# Mutating an antibody Fv against a DUF1828 domain-containing protein

The starting design is an antibody Fv that sits with both heavy and light chain loops against a DUF1828 domain-containing protein from Dolosigranulum pigrum. All structures and binding changes here are computed predictions, not measurements.

Target, possibly one domain of the protein: MTDEIISIRKLENTSPHFTVYELLTDRLNHINDHIVIYKVVNNQGQSYLEDDGWTLNELKMYGIKISGSVSERIYELLADHHVYRGFEQDNLYTGICSEDEIGDEVTSLLDVISSIYKEFLE

Starting design: VH: QVQLVQSGAEVKKPGASVKVSCKASGYTFTSYKINWMRQAPGQGLEWMGWINPKSGKTTYADKFQGRVTFTLDTSISTAYMELSRLRSDDTAVYYCARSYRSAPFFDYWGQGTLVTVSS VL: DVVMTQSPLSLPVTLGQPASISCRSSQSLLFVDGNNYLHWYLQKPGQSPQLLIYLASRRDSGVPDRFSGSGSGTDFTLKISRVEAEDVGVYYCMQTFQEPLTFGQGTKLEIK

Backbone model:
Amino acid sequence: MTDEIISIRKLENTSPHFTVYELLTDRLNHINDHIVIYKVVNNQGQSYLEDDGWTLNELKMYGIKISGSVSERIYELLADHHVYRGFEQDNLYTGICSEDEIGDEVTSLLDVISSIYKEFLE
Amino acid sequence: QVQLVQSGAEVKKPGASVKVSCKASGYTFTSYKINWMRQAPGQGLEWMGWINPKSGKTTYADKFQGRVTFTLDTSISTAYMELSRLRSDDTAVYYCARSYRSAPFFDYWGQGTLVTVSS
Amino acid sequence: DVVMTQSPLSLPVTLGQPASISCRSSQSLLFVDGNNYLHWYLQKPGQSPQLLIYLASRRDSGVPDRFSGSGSGTDFTLKISRVEAEDVGVYYCMQTFQEPLTFGQGTKLEIK
């Protein structure tokens, strides 16, 4: 795990098919709160990371509509970091990766989350 | 402008080894794994494994375990595949291709290197 | 190992007509992130394979919109709405859900 992770908490009762870990990071958002992301691990040991929808829903809470040029810019940022947007939950997530790649994926996801906060909220 | 340029065709005898190079340009070499595939004449594609240029970690398909070695020279952004104890059924075009660590599809491929193994 | 089965293996098509290629996997390629780890490549005569579709349905940059991918789980389809002469070659599906990464046998598309 990367130096950017302050603490890890296993979440209980999420699914018989995967385990979710809450990752408290040392990266700060636009209001100086620590950014939280999640690692999801299946029974075969394959993982991905996601933000549980916090990033885009924060923009919406500040009155920013994710449409038109805003939506296009967000997809450009995501593509540059190989991060995807979930169509129903607006979560930002990486693709499947191995445990030895997780540290680099944490950095990539945090970089794009930080870029979105900087560009749209400051 | 992303390019993977492979070394030239080779002719080998059974029992020999071959080392194919794959020189990358136009992107950050350490951000992408290098995958190796082969394709026998008139046949389909077969994955041989990958190497991660950032960590040096390798994975080899079971069929090639013990005969194939992937190595790197990061100073010149080059990956190598060495296949030992060659047999006639190793005659194939060998390809390198890159994949992002969490997006394991191959968006850019080398041009291929024909290795012919004949007695 | 995940076995990938393509059909048909040979596909003669009249210019301007649609074409459809099926790919079936021996196990689900749908991961908990909602993605299907199935990709499509075209190998034109004398060339390296080139990416067409990734994650079942996403076109790579520069791929014409007459190419589309669909399907989920174990059954996937590549469609070409109007075949052009430049579409000739061998089409491969590939799974990257689990190692070893495996390809279908290929579908040779030809203009008849």

Numbering is sequential along each chain, and antibody residues are marked heavy or light.

The heavy chain faces an acidic stretch, where heavy Lys33, Lys54, Lys57 and Arg101 form salt bridges with target Glu101, Asp104, Asp100 and Glu105, respectively. Heavy Tyr32 and Tyr100 rest against target His82. The light chain covers a more aromatic surface, with CDR-L1 meeting target Phe18, Tyr48, Tyr93 and Ile96, and CDR-L2 meeting target Tyr84. Each round mutates the best design so far, the incumbent, and is compared with it.

Round 1. Heavy p.Tyr100Thr and p.Ser102Arg make predicted binding much weaker. In the incumbent's CDR-H3, the tyrosine touches target His82 and hydrogen-bonds to target Ser108, while the serine lies against target Gly95 and bonds to target Glu105. The variant cannot be placed reliably. Threonine may be too short, or arginine too bulky despite the nearby acids.

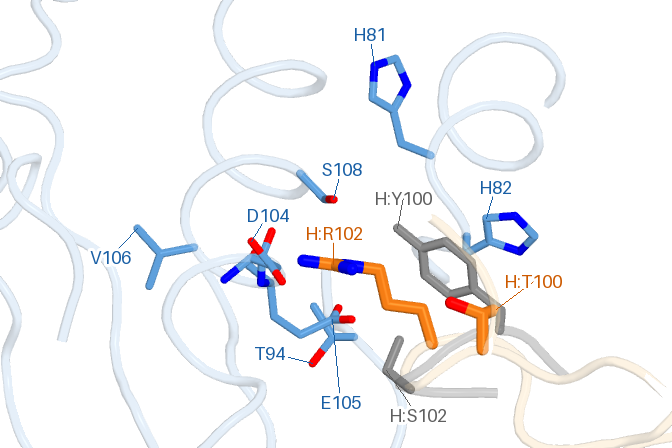
Heavy p.Tyr100Thr and p.Ser102Arg are overlaid on the incumbent's pose, with old side chains gray, new ones orange, and target residues including His82, Glu105 and Ser108 blue. In every panel, a dashed line is a polar contact in that particular model; a bond that most other predictions lack is treated as absent in the text.

Round 2. Light p.Tyr37Val with light p.Arg58Tyr is strongly disfavored by the calculation. Light Tyr37 in CDR-L1 contacts target Ile96 and hydrogen-bonds to its backbone, and light Arg58 in CDR-L2 leans on target Tyr84. No dependable binding geometry emerges after mutation. Valine lacks both the reach and the hydroxyl of tyrosine, though either change could be responsible.

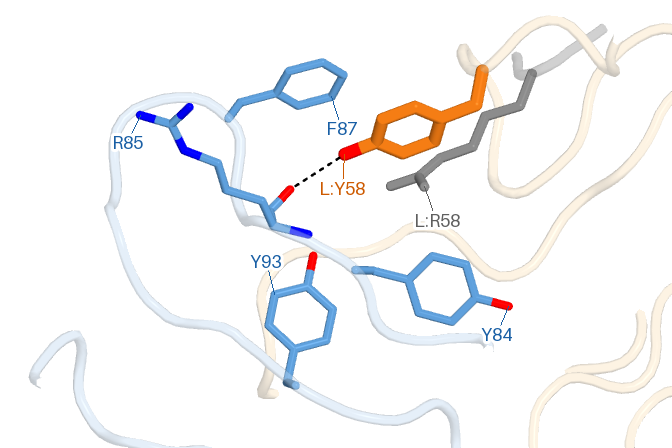
Light p.Arg58Tyr is shown near target Tyr84, Arg85, Phe87 and Tyr93.

Round 3. With heavy p.Arg101Asn and p.Ser102Leu, the modelled interaction gets much weaker. Besides pairing with target Glu105, heavy Arg101 hydrogen-bonds to target Ser108 and the backbone of target Asp104. Short, neutral asparagine probably cannot sustain this network, and leucine may crowd the serine's site. The new contacts are too uncertain to describe.

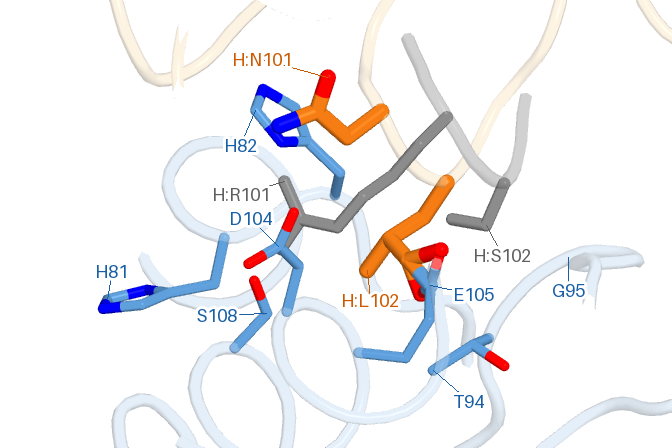
Heavy p.Arg101Asn and p.Ser102Leu appear with target Gly95, Asp104, Glu105 and Ser108.

Round 4. Heavy p.Pro104Arg and light p.Val32Ile make predicted binding much stronger, and both pass into the new incumbent. In CDR-H3, proline has no consistent target partner, whereas arginine reaches target Cys97. In CDR-L1, isoleucine keeps valine's contacts with target Phe18 and Tyr48 and adds target Val40, Val41 and Asn42, suggesting that its extra carbon fills spare room. Heavy Ala103 gains a backbone hydrogen bond with target Ile96 and light Tyr37 meets target Gly95, while heavy Ser102 loses its packing against target Glu105. Removing proline may let the loop settle differently, but the credit belongs to the pair.

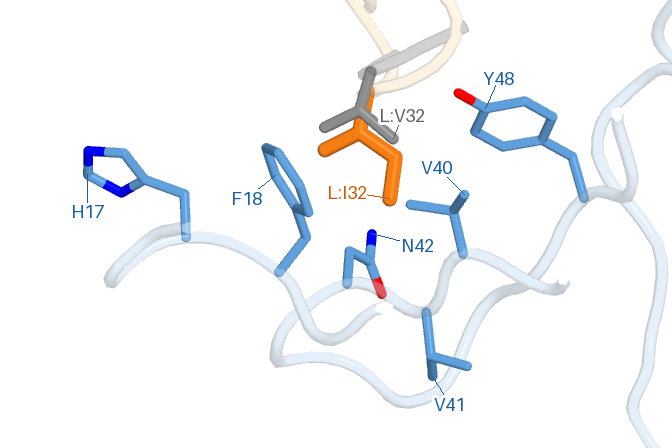
Light p.Val32Ile is shown among target Phe18, Val40, Val41, Asn42 and Tyr48.

Round 5. Heavy p.Tyr100His with the reversion light p.Ile32Val weakens the modelled interaction. Histidine hydrogen-bonds to target His82 and Tyr84 instead of Ser108, and valine gives up target Val40 and Val41. Heavy Tyr32 and Arg101 also lose hydrogen bonds, to target His82 and the target Asp104 backbone. The new contacts apparently do not repay these losses.

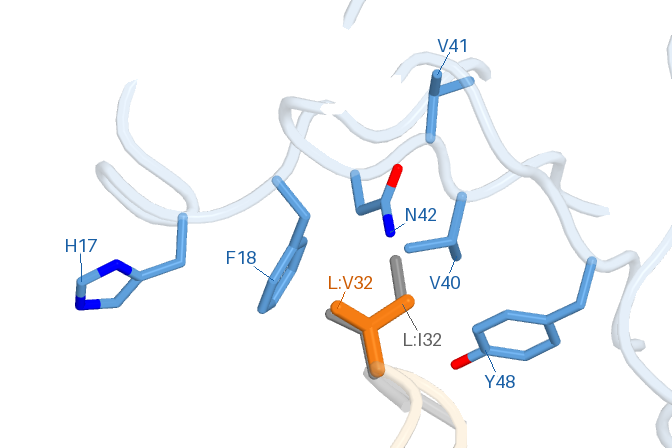
Light p.Ile32Val appears beside target Phe18, Val40, Val41 and Tyr48.

Round 6. After heavy p.Tyr100Phe and light p.Ile32Trp, predicted binding is much weaker. The variant has no trustworthy pose. Phenylalanine lacks the hydroxyl available for bonding to target Ser108, and tryptophan may overfill the space that isoleucine occupies among target Phe18, Val40 and Tyr48.

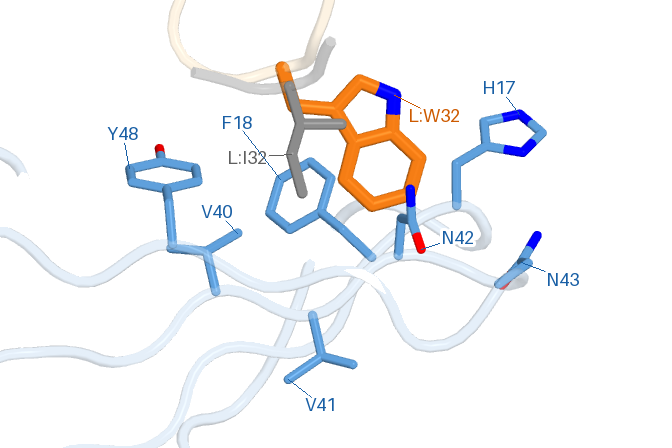
Light p.Ile32Trp is drawn with target Phe18, Val40, Asn42 and Tyr48.

Round 7. The calculation strongly disfavors heavy p.Tyr100His with heavy p.Arg104Thr. Histidine stays against target His82 without bonding to target Ser108, and threonine loses arginine's contact with target Cys97, although heavy Asn52 gains a hydrogen bond to target Glu101. Round 5 carries the same histidine and suffers less, which suggests that replacing this arginine costs more than shortening light Ile32.

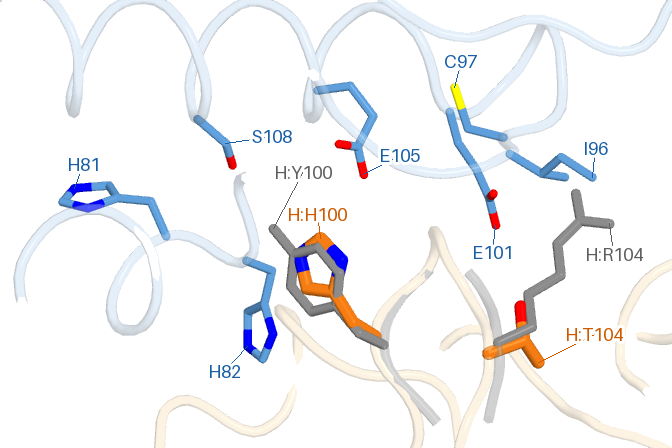
Heavy p.Tyr100His and p.Arg104Thr are shown with target His82, Ile96, Cys97 and Ser108.

Round 8. Heavy p.Arg104Ser and light p.Ile32Val leave the modelled interaction much weaker. Serine makes no lasting contact in place of arginine's with target Cys97, and valine retreats to target Phe18 and Tyr48. This variant is the starting design with serine for proline, so removing proline seems insufficient to explain round 4.

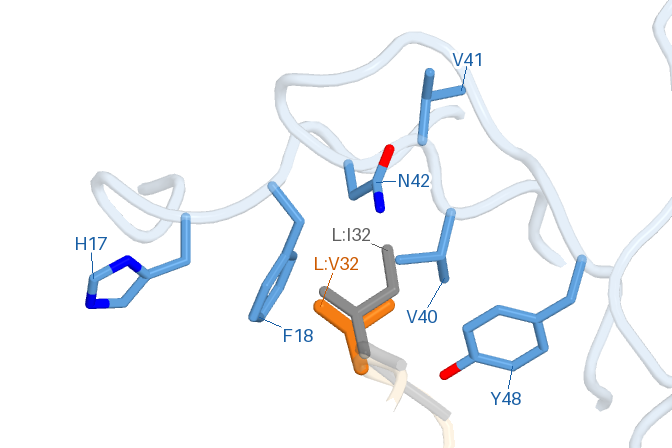
Light p.Ile32Val is drawn near target Phe18, Val41, Asn42 and Tyr48.

Round 9. With heavy p.Tyr100Phe and p.Ser102Ala, predicted binding is weaker. Each mutation removes only a hydroxyl. Packing against target His82 and Gly95 survives, but the hydrogen bond to target Ser108 disappears, a plausible source of the cost. Since phenylalanine permits a defined pose here, tryptophan is the likelier disruptor in round 6.

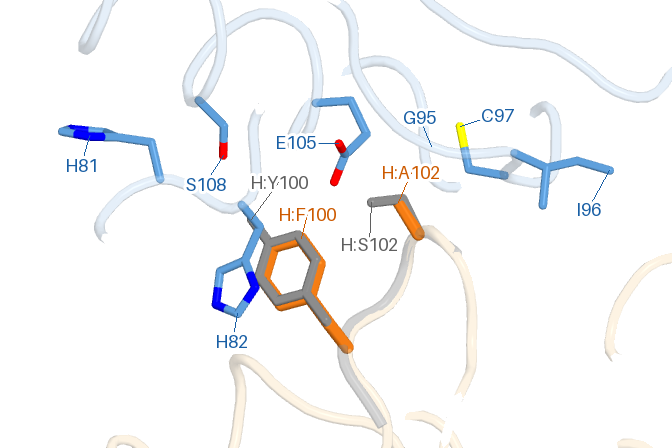
Heavy p.Tyr100Phe and p.Ser102Ala appear beside target His82, Gly95 and Ser108.

Round 10. Heavy p.Lys33Glu with heavy p.Phe105Val is disfavored by the calculation. In CDR-H1, a salt bridge to target Glu101 gives way to neighboring negative charges, which presumably repel. In CDR-H3, valine loses phenylalanine's glancing contact with target Tyr84. Light Asn35 also parts from target Tyr93, so charge may not be the whole explanation.

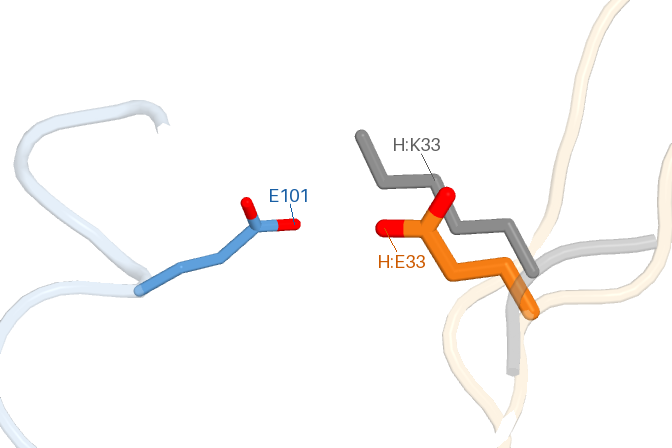
Heavy p.Lys33Glu is shown with target Glu101.

Round 11. Heavy p.Tyr100Phe and light p.Arg58Leu make the modelled interaction much weaker. Phenylalanine again keeps target His82 and forfeits target Ser108. Light Arg58 hydrogen-bonds to target Tyr93 in this incumbent, whereas leucine finds no regular partner. The larger decline than in round 9 suggests that the long, polar arginine matters.

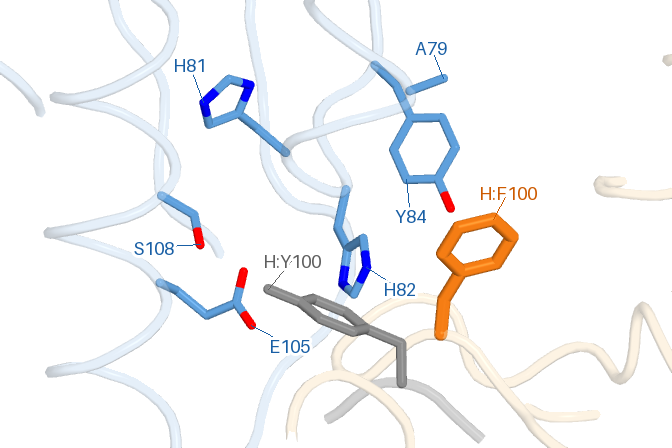
Heavy p.Tyr100Phe is drawn near target His82, Tyr84 and Ser108.

Round 12. For heavy p.Tyr32Val with light p.Thr96Ser, predicted binding is much weaker. The CDR-H1 tyrosine both rests on and hydrogen-bonds to target His82, while the CDR-L3 threonine only grazes target Ile96. Losing the tyrosine is the more plausible cause, but the variant's placement is too uncertain to confirm this.

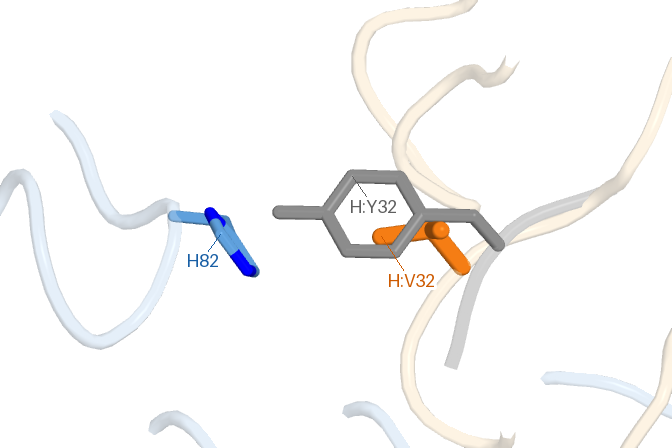
Heavy p.Tyr32Val appears with target His82.

Round 13. Under heavy p.Lys54His and p.Phe105Met, the modelled interaction gets weaker. In CDR-H2, histidine replaces lysine's salt bridge and packing with a hydrogen bond to the same partner, target Asp104. A shorter, mostly neutral side chain probably suits this acid less well. Methionine also loses the marginal contact with target Tyr84.

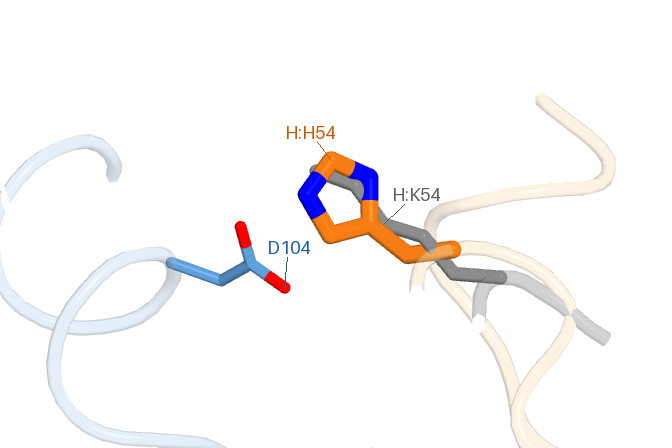
Heavy p.Lys54His is shown beside target Asp104.

Round 14. Heavy p.Lys33Arg with light p.Phe97Leu is favored by the calculation, and both are carried forward. Arginine keeps the salt bridge to target Glu101 and adds a hydrogen bond to target Ser98, plausibly because its branched tip can serve several partners. In CDR-L3, leucine preserves a backbone hydrogen bond to target Gln46, so its contacts reveal no advantage. Heavy Asn52 gains hydrogen bonds to target Asp100 and Glu101, and heavy Ser102 bonds to the target Thr94 backbone. Some light chain packing and the heavy Ala103 bond to target Ile96 are lost. Neither mutation is tested alone.

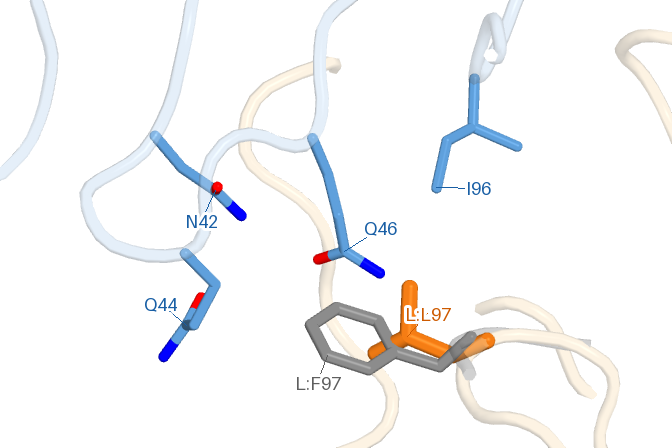
Light p.Phe97Leu is drawn with target Asn42, Gln44, Gln46 and Ile96.

The best design comes from round 14 and carries heavy p.Lys33Arg and p.Pro104Arg with light p.Val32Ile and p.Phe97Leu. Its predicted binding is much stronger than the starting design's, and its interface is modelled with moderate confidence.

Final design: VH: QVQLVQSGAEVKKPGASVKVSCKASGYTFTSYRINWMRQAPGQGLEWMGWINPKSGKTTYADKFQGRVTFTLDTSISTAYMELSRLRSDDTAVYYCARSYRSARFFDYWGQGTLVTVSS VL: DVVMTQSPLSLPVTLGQPASISCRSSQSLLFIDGNNYLHWYLQKPGQSPQLLIYLASRRDSGVPDRFSGSGSGTDFTLKISRVEAEDVGVYYCMQTLQEPLTFGQGTKLEIK

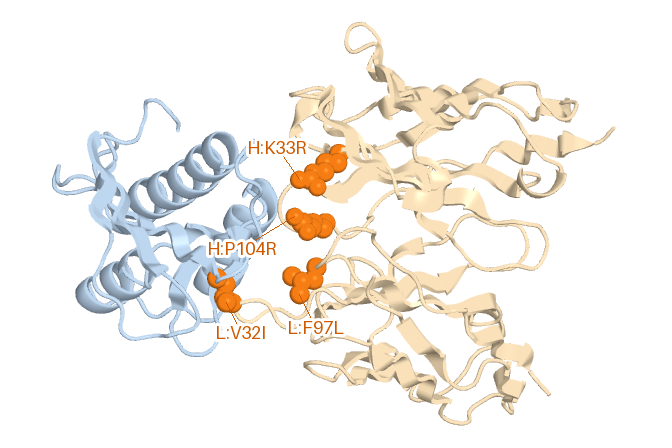
The final complex shows the target in pale blue and the antibody in pale orange, with side chains that differ from the start as orange spheres.

Because all mutations come in pairs, the target's preferences at single positions are inferences. Along its acidic stretch, the predictions favor long, positive side chains at heavy 33, 54 and 101, supported by polar heavy Asn52. Around target His82, they favor tyrosines at heavy 32 and 100, the latter also bonding to target Ser108. Beside the target loop containing Gly95 and Ile96, they favor a small serine at heavy 102, arginine at heavy 104 and tyrosine at light 37.

On the aromatic surface, the favored design combines light Phe31 with a medium-sized hydrophobic isoleucine at light 32, and keeps light Arg58 within reach of target Tyr84 and Tyr93. Light 97 interacts through its backbone and appears not to need a ring. The predictions argue against reversing or removing positive charge near the acids, shortening the contact tyrosines or heavy Arg104, dropping the hydroxyl of heavy Tyr100, and placing bulky side chains at heavy 102 or tryptophan at light 32.